# A nanobody against Maqu_2464, side chain by side chain

The target is the UPF0102 protein Maqu_2464: MAREGSRKLGQHYEGVAARYLESKGIRIIERNVHNRGGEIDLIGMDAEALVFFEVRFRADGALVDPISSVSAVKQQRLVRAASFYLHRHGLWDRVSRIDVIGITPGHSSKYRIQWIKNAIQAD

The starting nanobody, numbered sequentially rather than by an antibody scheme: QLQLVESGGGLVQAGGSLRLSCTASGSAQLMGWFRQGPGKEREFVAYIIFSDGSTYYADSVKGRFTISRDNAKNTLYLQMNSLKSEDTAVYYCAALRIDGKQSKVWGKGTRVTVSS

The structures and binding outcomes here are all computed predictions, with no measurements behind them.

## Around the target's Trp92 and Ser96

The first mutant pairs Q29N with L96R, and in the prediction the pair seems inconsequential for binding. The binder's Gln29 rests against the target's Val79 and Ala122, while the shorter Asn keeps only Ala122. At binder position 96, Arg gives up leucine's contact with the target's Leu86 but stays against Trp92, adding hydrogen bonds to Ser96 and the backbone of Trp92 and Arg94. Polar gains may offset lost packing. The starting design remains the running best.

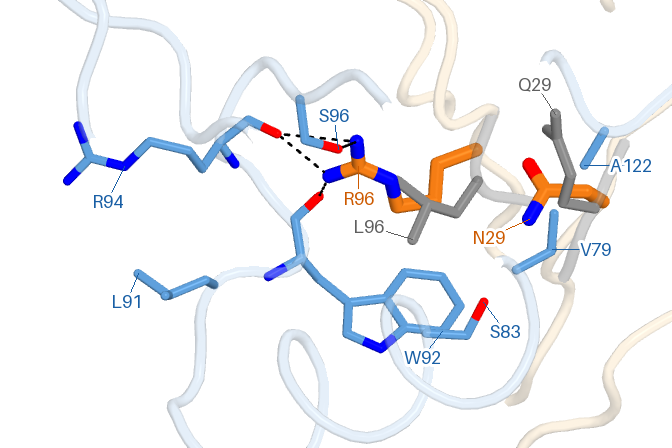
L96R and Q29N near the target's Val79, Trp92, Arg94 and Ala122, with old side chains gray, new ones orange and target residues blue. These views use one predicted model apiece and draw its polar contacts as dashes; the text follows the consensus of the predictions, so the two can differ.

With D99G and K104D present, the binder's hold is predicted to loosen sharply. Its Asp99 makes backbone hydrogen bonds to the target's Ser96 and Asn118, and its Lys104 forms a salt bridge with the target's Asp93. The mutant has no reliable bound structure. Glycine may make the loop too flexible, and Asp104 would face a like charge, but either edit could be responsible.

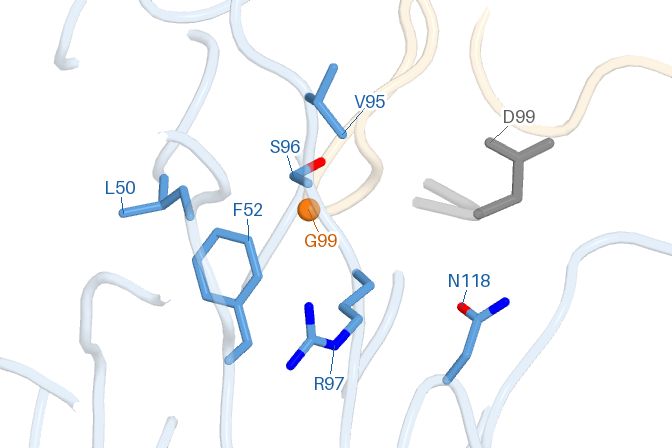
D99G laid onto the earlier design's pose, near the target's Ser96, Arg97 and Asn118.

## The helix face at Arg80 and Ser83

The binder with I49V is expected to bind more avidly than the running best. Its Ile49 presses against the target's Arg80 and Ser83, whereas Val, one carbon smaller, only grazes them and Val79. Elsewhere, the binder's Ala94 gains contact with the target's Trp92, so less bulk here may let the surfaces settle together. I49V is carried forward.

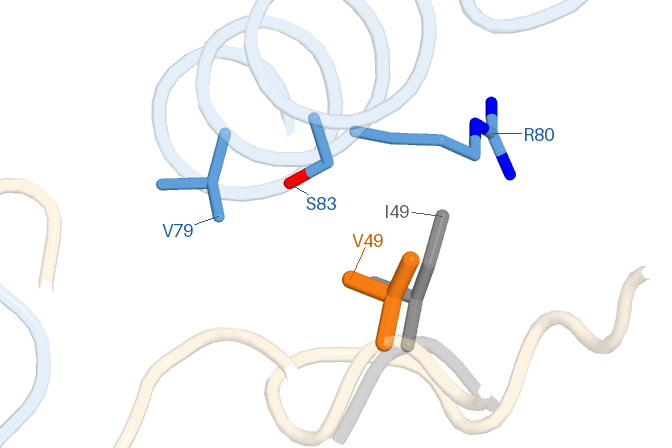
I49V beside the target's Val79, Arg80 and Ser83.

## The Ser96 strand and the neighboring helix

Placed in the running best, D99A seems strongly unfavorable to predicted binding. The binder's Asp99 bonds to the target's Ser96 and Asn118 through its backbone, which alanine also has, yet the mutant cannot be placed with confidence. The contacts don't explain this. Perhaps the Asp side chain helps shape the binder's own loop.

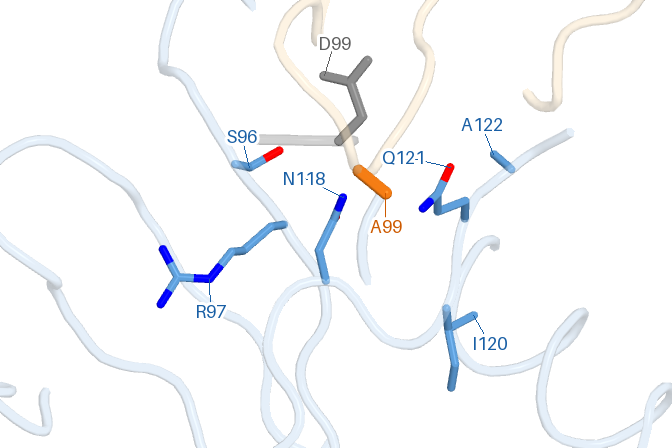
D99A with the target's Ser96, Arg97 and Asn118.

When S54W and I98H are both present, the modelled grip weakens greatly. The binder's Ser54 only brushes the target's Arg80, while its Ile98 nestles against the target's Leu86 and the strand from Ser96 to Ile98. No dependable pose emerges. Tryptophan may be too bulky for its site, or histidine too polar to replace a hydrophobic anchor.

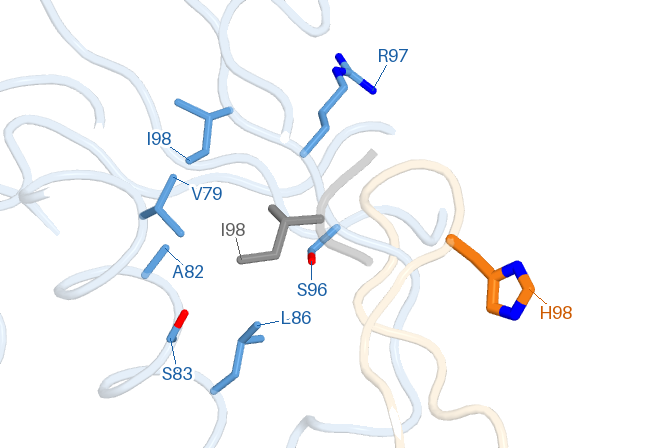
I98H overlaid on the earlier pose, among the target's Leu86, Ser96, Arg97 and Ile98.

A binder carrying G32S and S51N should, by the prediction, bind far less avidly than the running best. Its Gly32 lies at the fringe of the target's Trp92, and its Ser51 skims the target's Gln76 and Val79. Such light contacts don't explain why the mutant lacks a convincing pose, though both edits add bulk where room may be scarce.

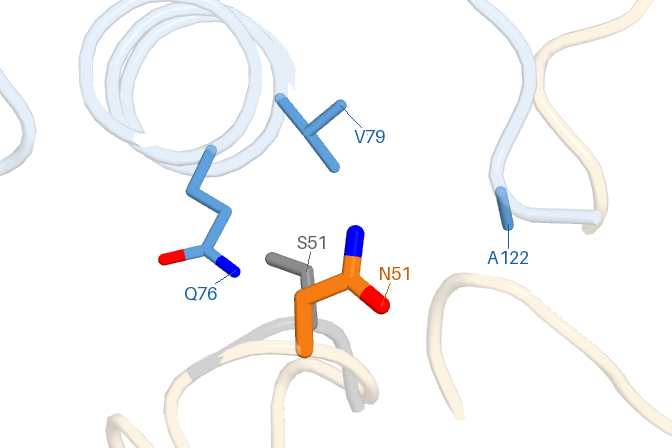
S51N near the target's Gln76, Val79 and Ala122.

The pair G100L and K104Y appears highly unfavorable to computed binding. The binder's Gly100 pairs backbone to backbone with the target's Ser96, and its Lys104 lies against the target's Trp92 and Asp93. Leucine may resist a backbone shape that glycine adopts easily, and tyrosine cannot keep the salt bridge to Asp93. With no trustworthy pose, both ideas remain inferences.

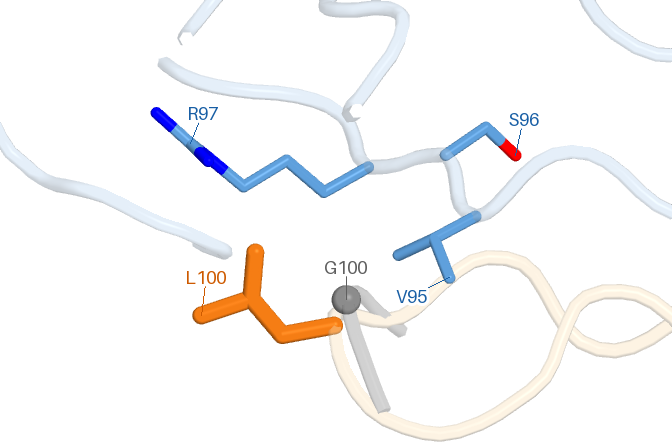
G100L alongside the target's Val95, Ser96 and Arg97.

Given Y56E and D99E, the binder's hold is expected to slacken severely. Its Tyr56 lies against the target's Arg36 and Phe84, and glutamate would replace that aromatic surface with a charge. At binder position 99, Glu keeps the charge but lengthens the side chain beside the backbone link to the target's Ser96. The mutant's placement is uncertain, and neither edit can be singled out.

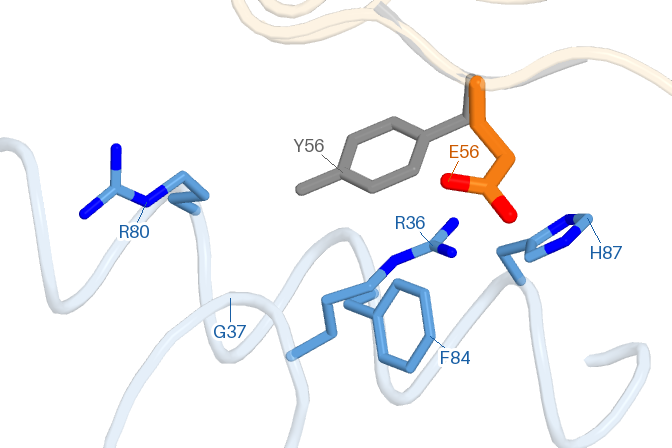
Y56E laid onto the earlier pose, near the target's Arg36, Phe84 and His87.

The mutant with V49T and S103G is predicted to bind much less avidly than the running best. Threonine puts a hydroxyl where the binder's Val49 lightly meets the target's helix. Glycine removes the side chain of the binder's Ser103, which bonds to the backbone of the target's Asp93 and lies along Asp93 to Val95. No clear pose forms, perhaps because of the added polarity, the lost bond or both.

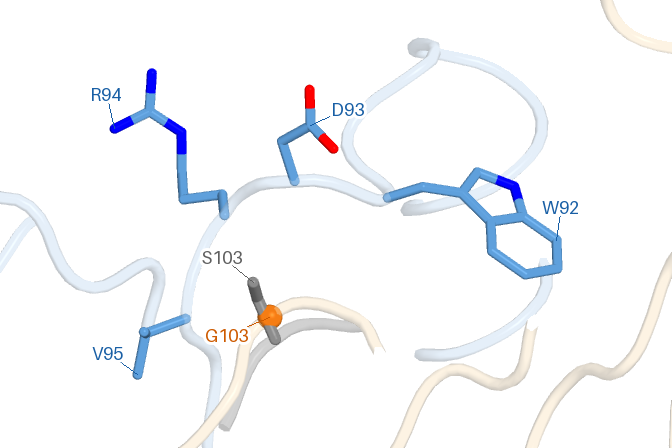
S103G beside the target's Trp92, Asp93, Arg94 and Val95.

On its own, D99L looks deeply unfavorable to modelled binding. The backbone bonds from the binder's Asp99 to the target's Ser96 and Asn118 give way to an unresolved interface. Both a small and a large nonpolar replacement have now fared badly alone, which suggests that Asp itself supports this loop.

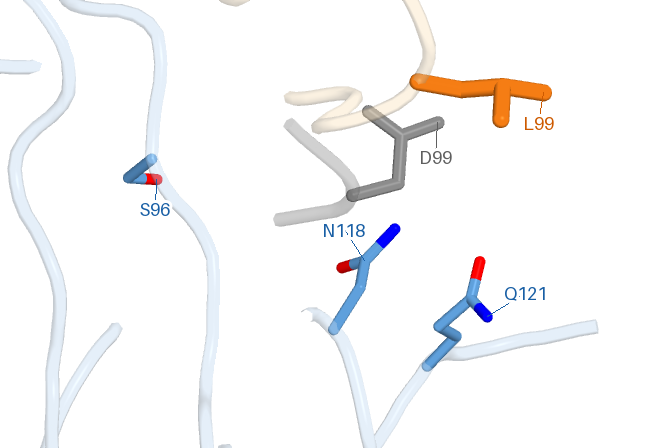
D99L superimposed on the earlier pose, with the target's Ser96, Asn118 and Gln121.

## The Leu86 pocket and the target's tail

Provided I98F and S103G are present, the binder's hold is predicted to tighten greatly. The binder's Phe98 keeps isoleucine's contacts with the target's Leu86, Ser96, Arg97 and Ile98, and also reaches Phe52, Val79 and Ala82. Its Gly103 loses serine's hydrogen bond and merely skirts the target's Trp92 loop. Meanwhile, the binder's Gln29 leaves the target's Val79 for Gln121 and the backbone of Ile120, and its Asp99 loses the bond to the target's Asn118.

A ring filling the hydrophobic pocket between helix and strand is the tempting explanation, although I98F is not tested alone. S103G is evidently acceptable in this setting, which casts some suspicion on V49T in the earlier pair. Both I98F and S103G join the running best.

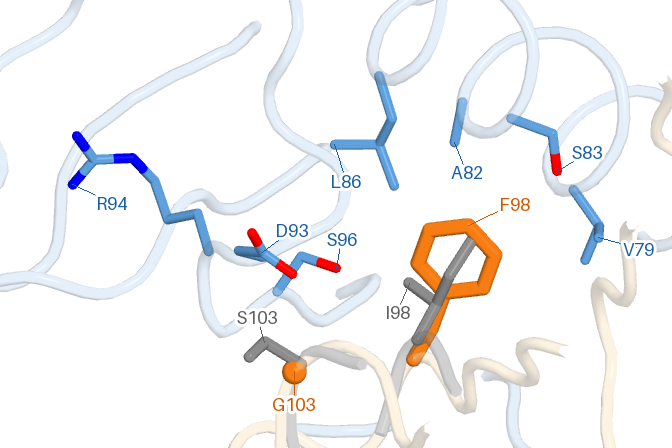
I98F and S103G with the target's Val79, Ala82, Leu86, Asp93 and Ser96.

With Q29Y and Y56W, the binder is expected to bind far less avidly than the running best. Its Tyr29 spreads over the target's Val79 and Ile120 to Ala122, bonding to the backbone of Gln121 instead of Ile120. Its Trp56 abandons tyrosine's contacts with the target's Phe84 and His87 for Arg80. The binder's Ser54 now bonds to that arginine, but its Tyr47 and Ala94 lose the target's Ser83 and Trp92, respectively. The larger side chains may shift the binder off its central contacts.

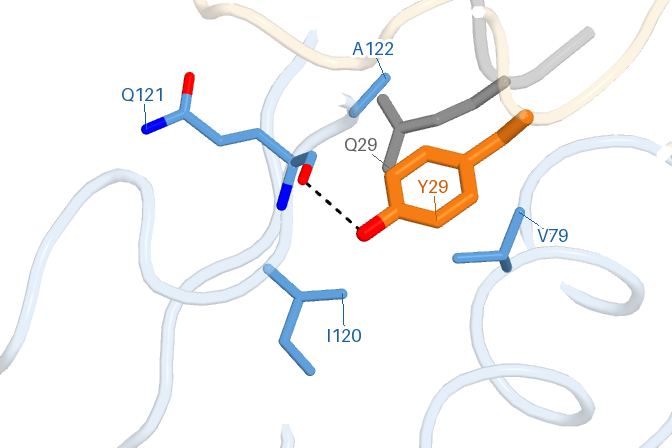
Q29Y against the target's Val79, Ile120, Gln121 and Ala122.

It seems that S27T with D99L is very unfavorable to predicted binding. The binder's Ser27 has only glancing contact with the target's Ala122 and Asp123, while its Asp99 still pairs with the target's Ser96. The mutant finds no credible pose. D99L was damaging alone and probably suffices here, so little can be said about threonine.

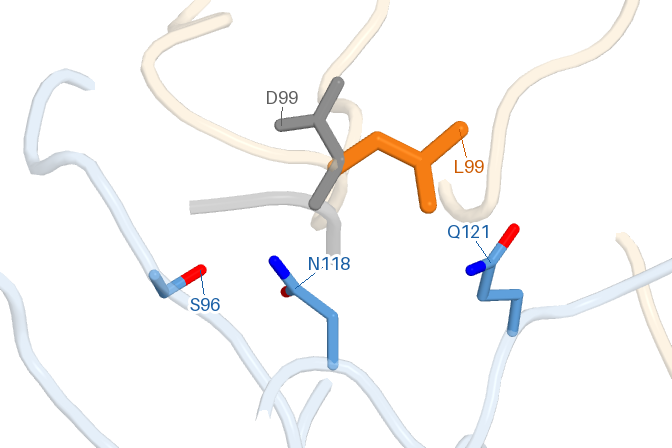
D99L near the target's Ser96, Asn118 and Gln121.

Once A28L and F98K are in place, the computed hold loosens drastically. The binder's Ala28 hardly meets the target's Ala122, but its Phe98 fills the pocket lined by the target's Phe52, Ala82 and Leu86. Burying a charged lysine there would probably be costly. The bound arrangement is uncertain, however, and leucine may contribute too.

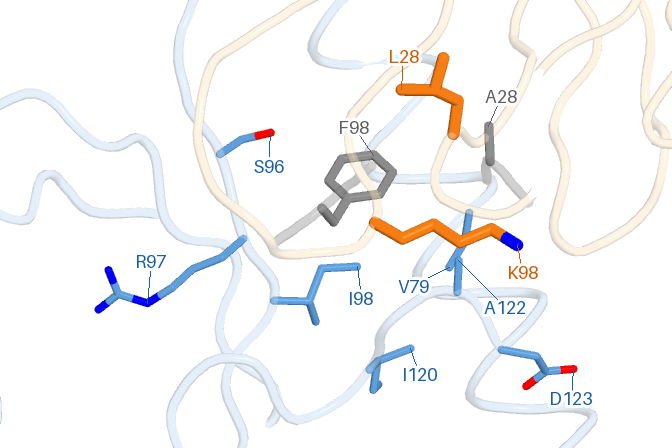
F98K and A28L laid onto the earlier pose, near the target's Val79, Ile98 and Ala122.

## Along the loop from Trp92 to Val95

The binder with L96V and K104A should bind more avidly than the running best, according to the prediction. Its Val96 keeps leucine's contacts with the target's Leu86 and Trp92. Its Ala104 retains the packing and backbone bond with Trp92 but lets go of the target's Asp93, which now takes a hydrogen bond from the binder's Trp106.

Farther away, the binder's Gln29 regains the target's Val79 and moves its bond from the backbone of Ile120 to that of Gln121, while its Phe98 loses the target's Arg97. Smaller side chains may allow a closer fit, though their separate effects are unknown. Both edits are carried forward.

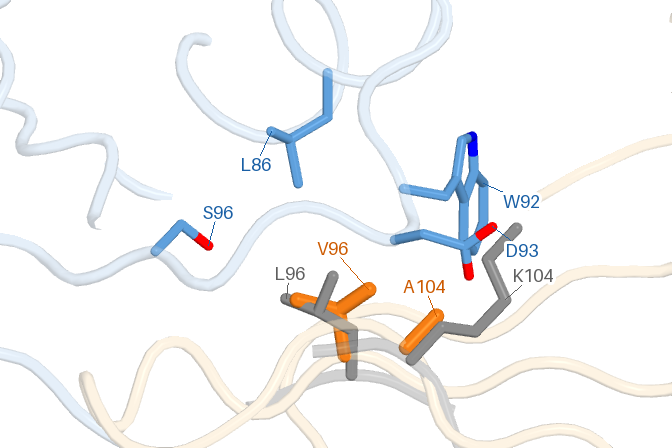
L96V and K104A beside the target's Leu86, Trp92, Asp93 and Ser96.

Added to the running best, Q102T seems inconsequential for predicted binding. The binder's Gln102 only brushes the target's Val95 and Ser96, and Thr is similarly peripheral to these and Arg94. Neither side chain appears to contribute much, and the edit is not kept.

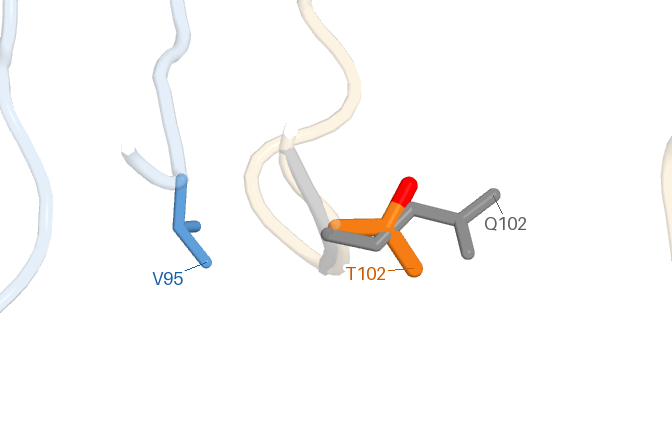
Q102T next to the target's Val95.

## The whole interface

The best design overall carries I49V, L96V, I98F, S103G and K104A. Its interface is modelled with confidence, and it is predicted to bind far better than the start.

Its sequence is: QLQLVESGGGLVQAGGSLRLSCTASGSAQLMGWFRQGPGKEREFVAYIVFSDGSTYYADSVKGRFTISRDNAKNTLYLQMNSLKSEDTAVYYCAAVRFDGKQGAVWGKGTRVTVSS

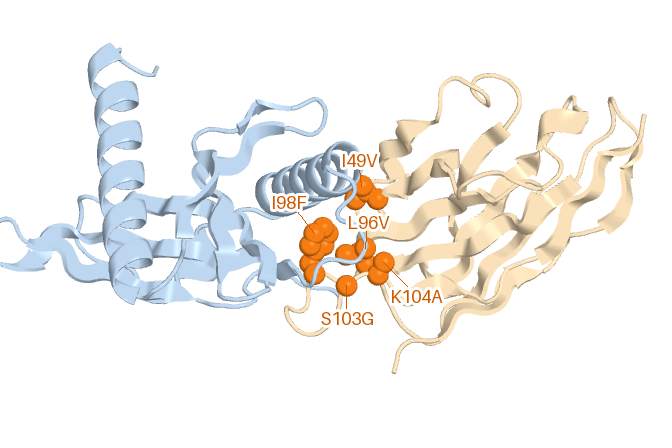
The final complex, with the target pale blue, the binder pale orange and side chains that differ from the start as orange spheres.

The predictions favor an aromatic ring at binder position 98, in the pocket formed by the target's Phe52, Ala82, Leu86 and Ile98. Beside it, they favor keeping the binder's Asp99 and Gly100, whose backbones pair with the target's Ser96.

The target's Trp92 is another hub, surrounded by the binder's Leu30, Phe34, Tyr47, Ala94, Val96 and Ala104. Compact nonpolar side chains are favored at binder position 49 and, as a pair, at 96 and 104. Around the rim, the binder's Tyr56 covers the target's Phe84 and His87, its Asp52 forms a salt bridge with the target's Arg80, and its Gln29 and Trp106 hydrogen-bond to the target's Gln121 and Asp93, respectively.

The clearest thing to avoid is replacing the binder's Asp99. Paired edits also caution, less directly, against His or Lys at 98, Thr at 49, Leu at 100, Asp or Tyr at 104, and Glu or Trp at 56. Overall, the predictions favor a binder that fills the hydrophobic pocket, preserves the backbone pairing and leaves room for the target's helix and Trp92 to sit close.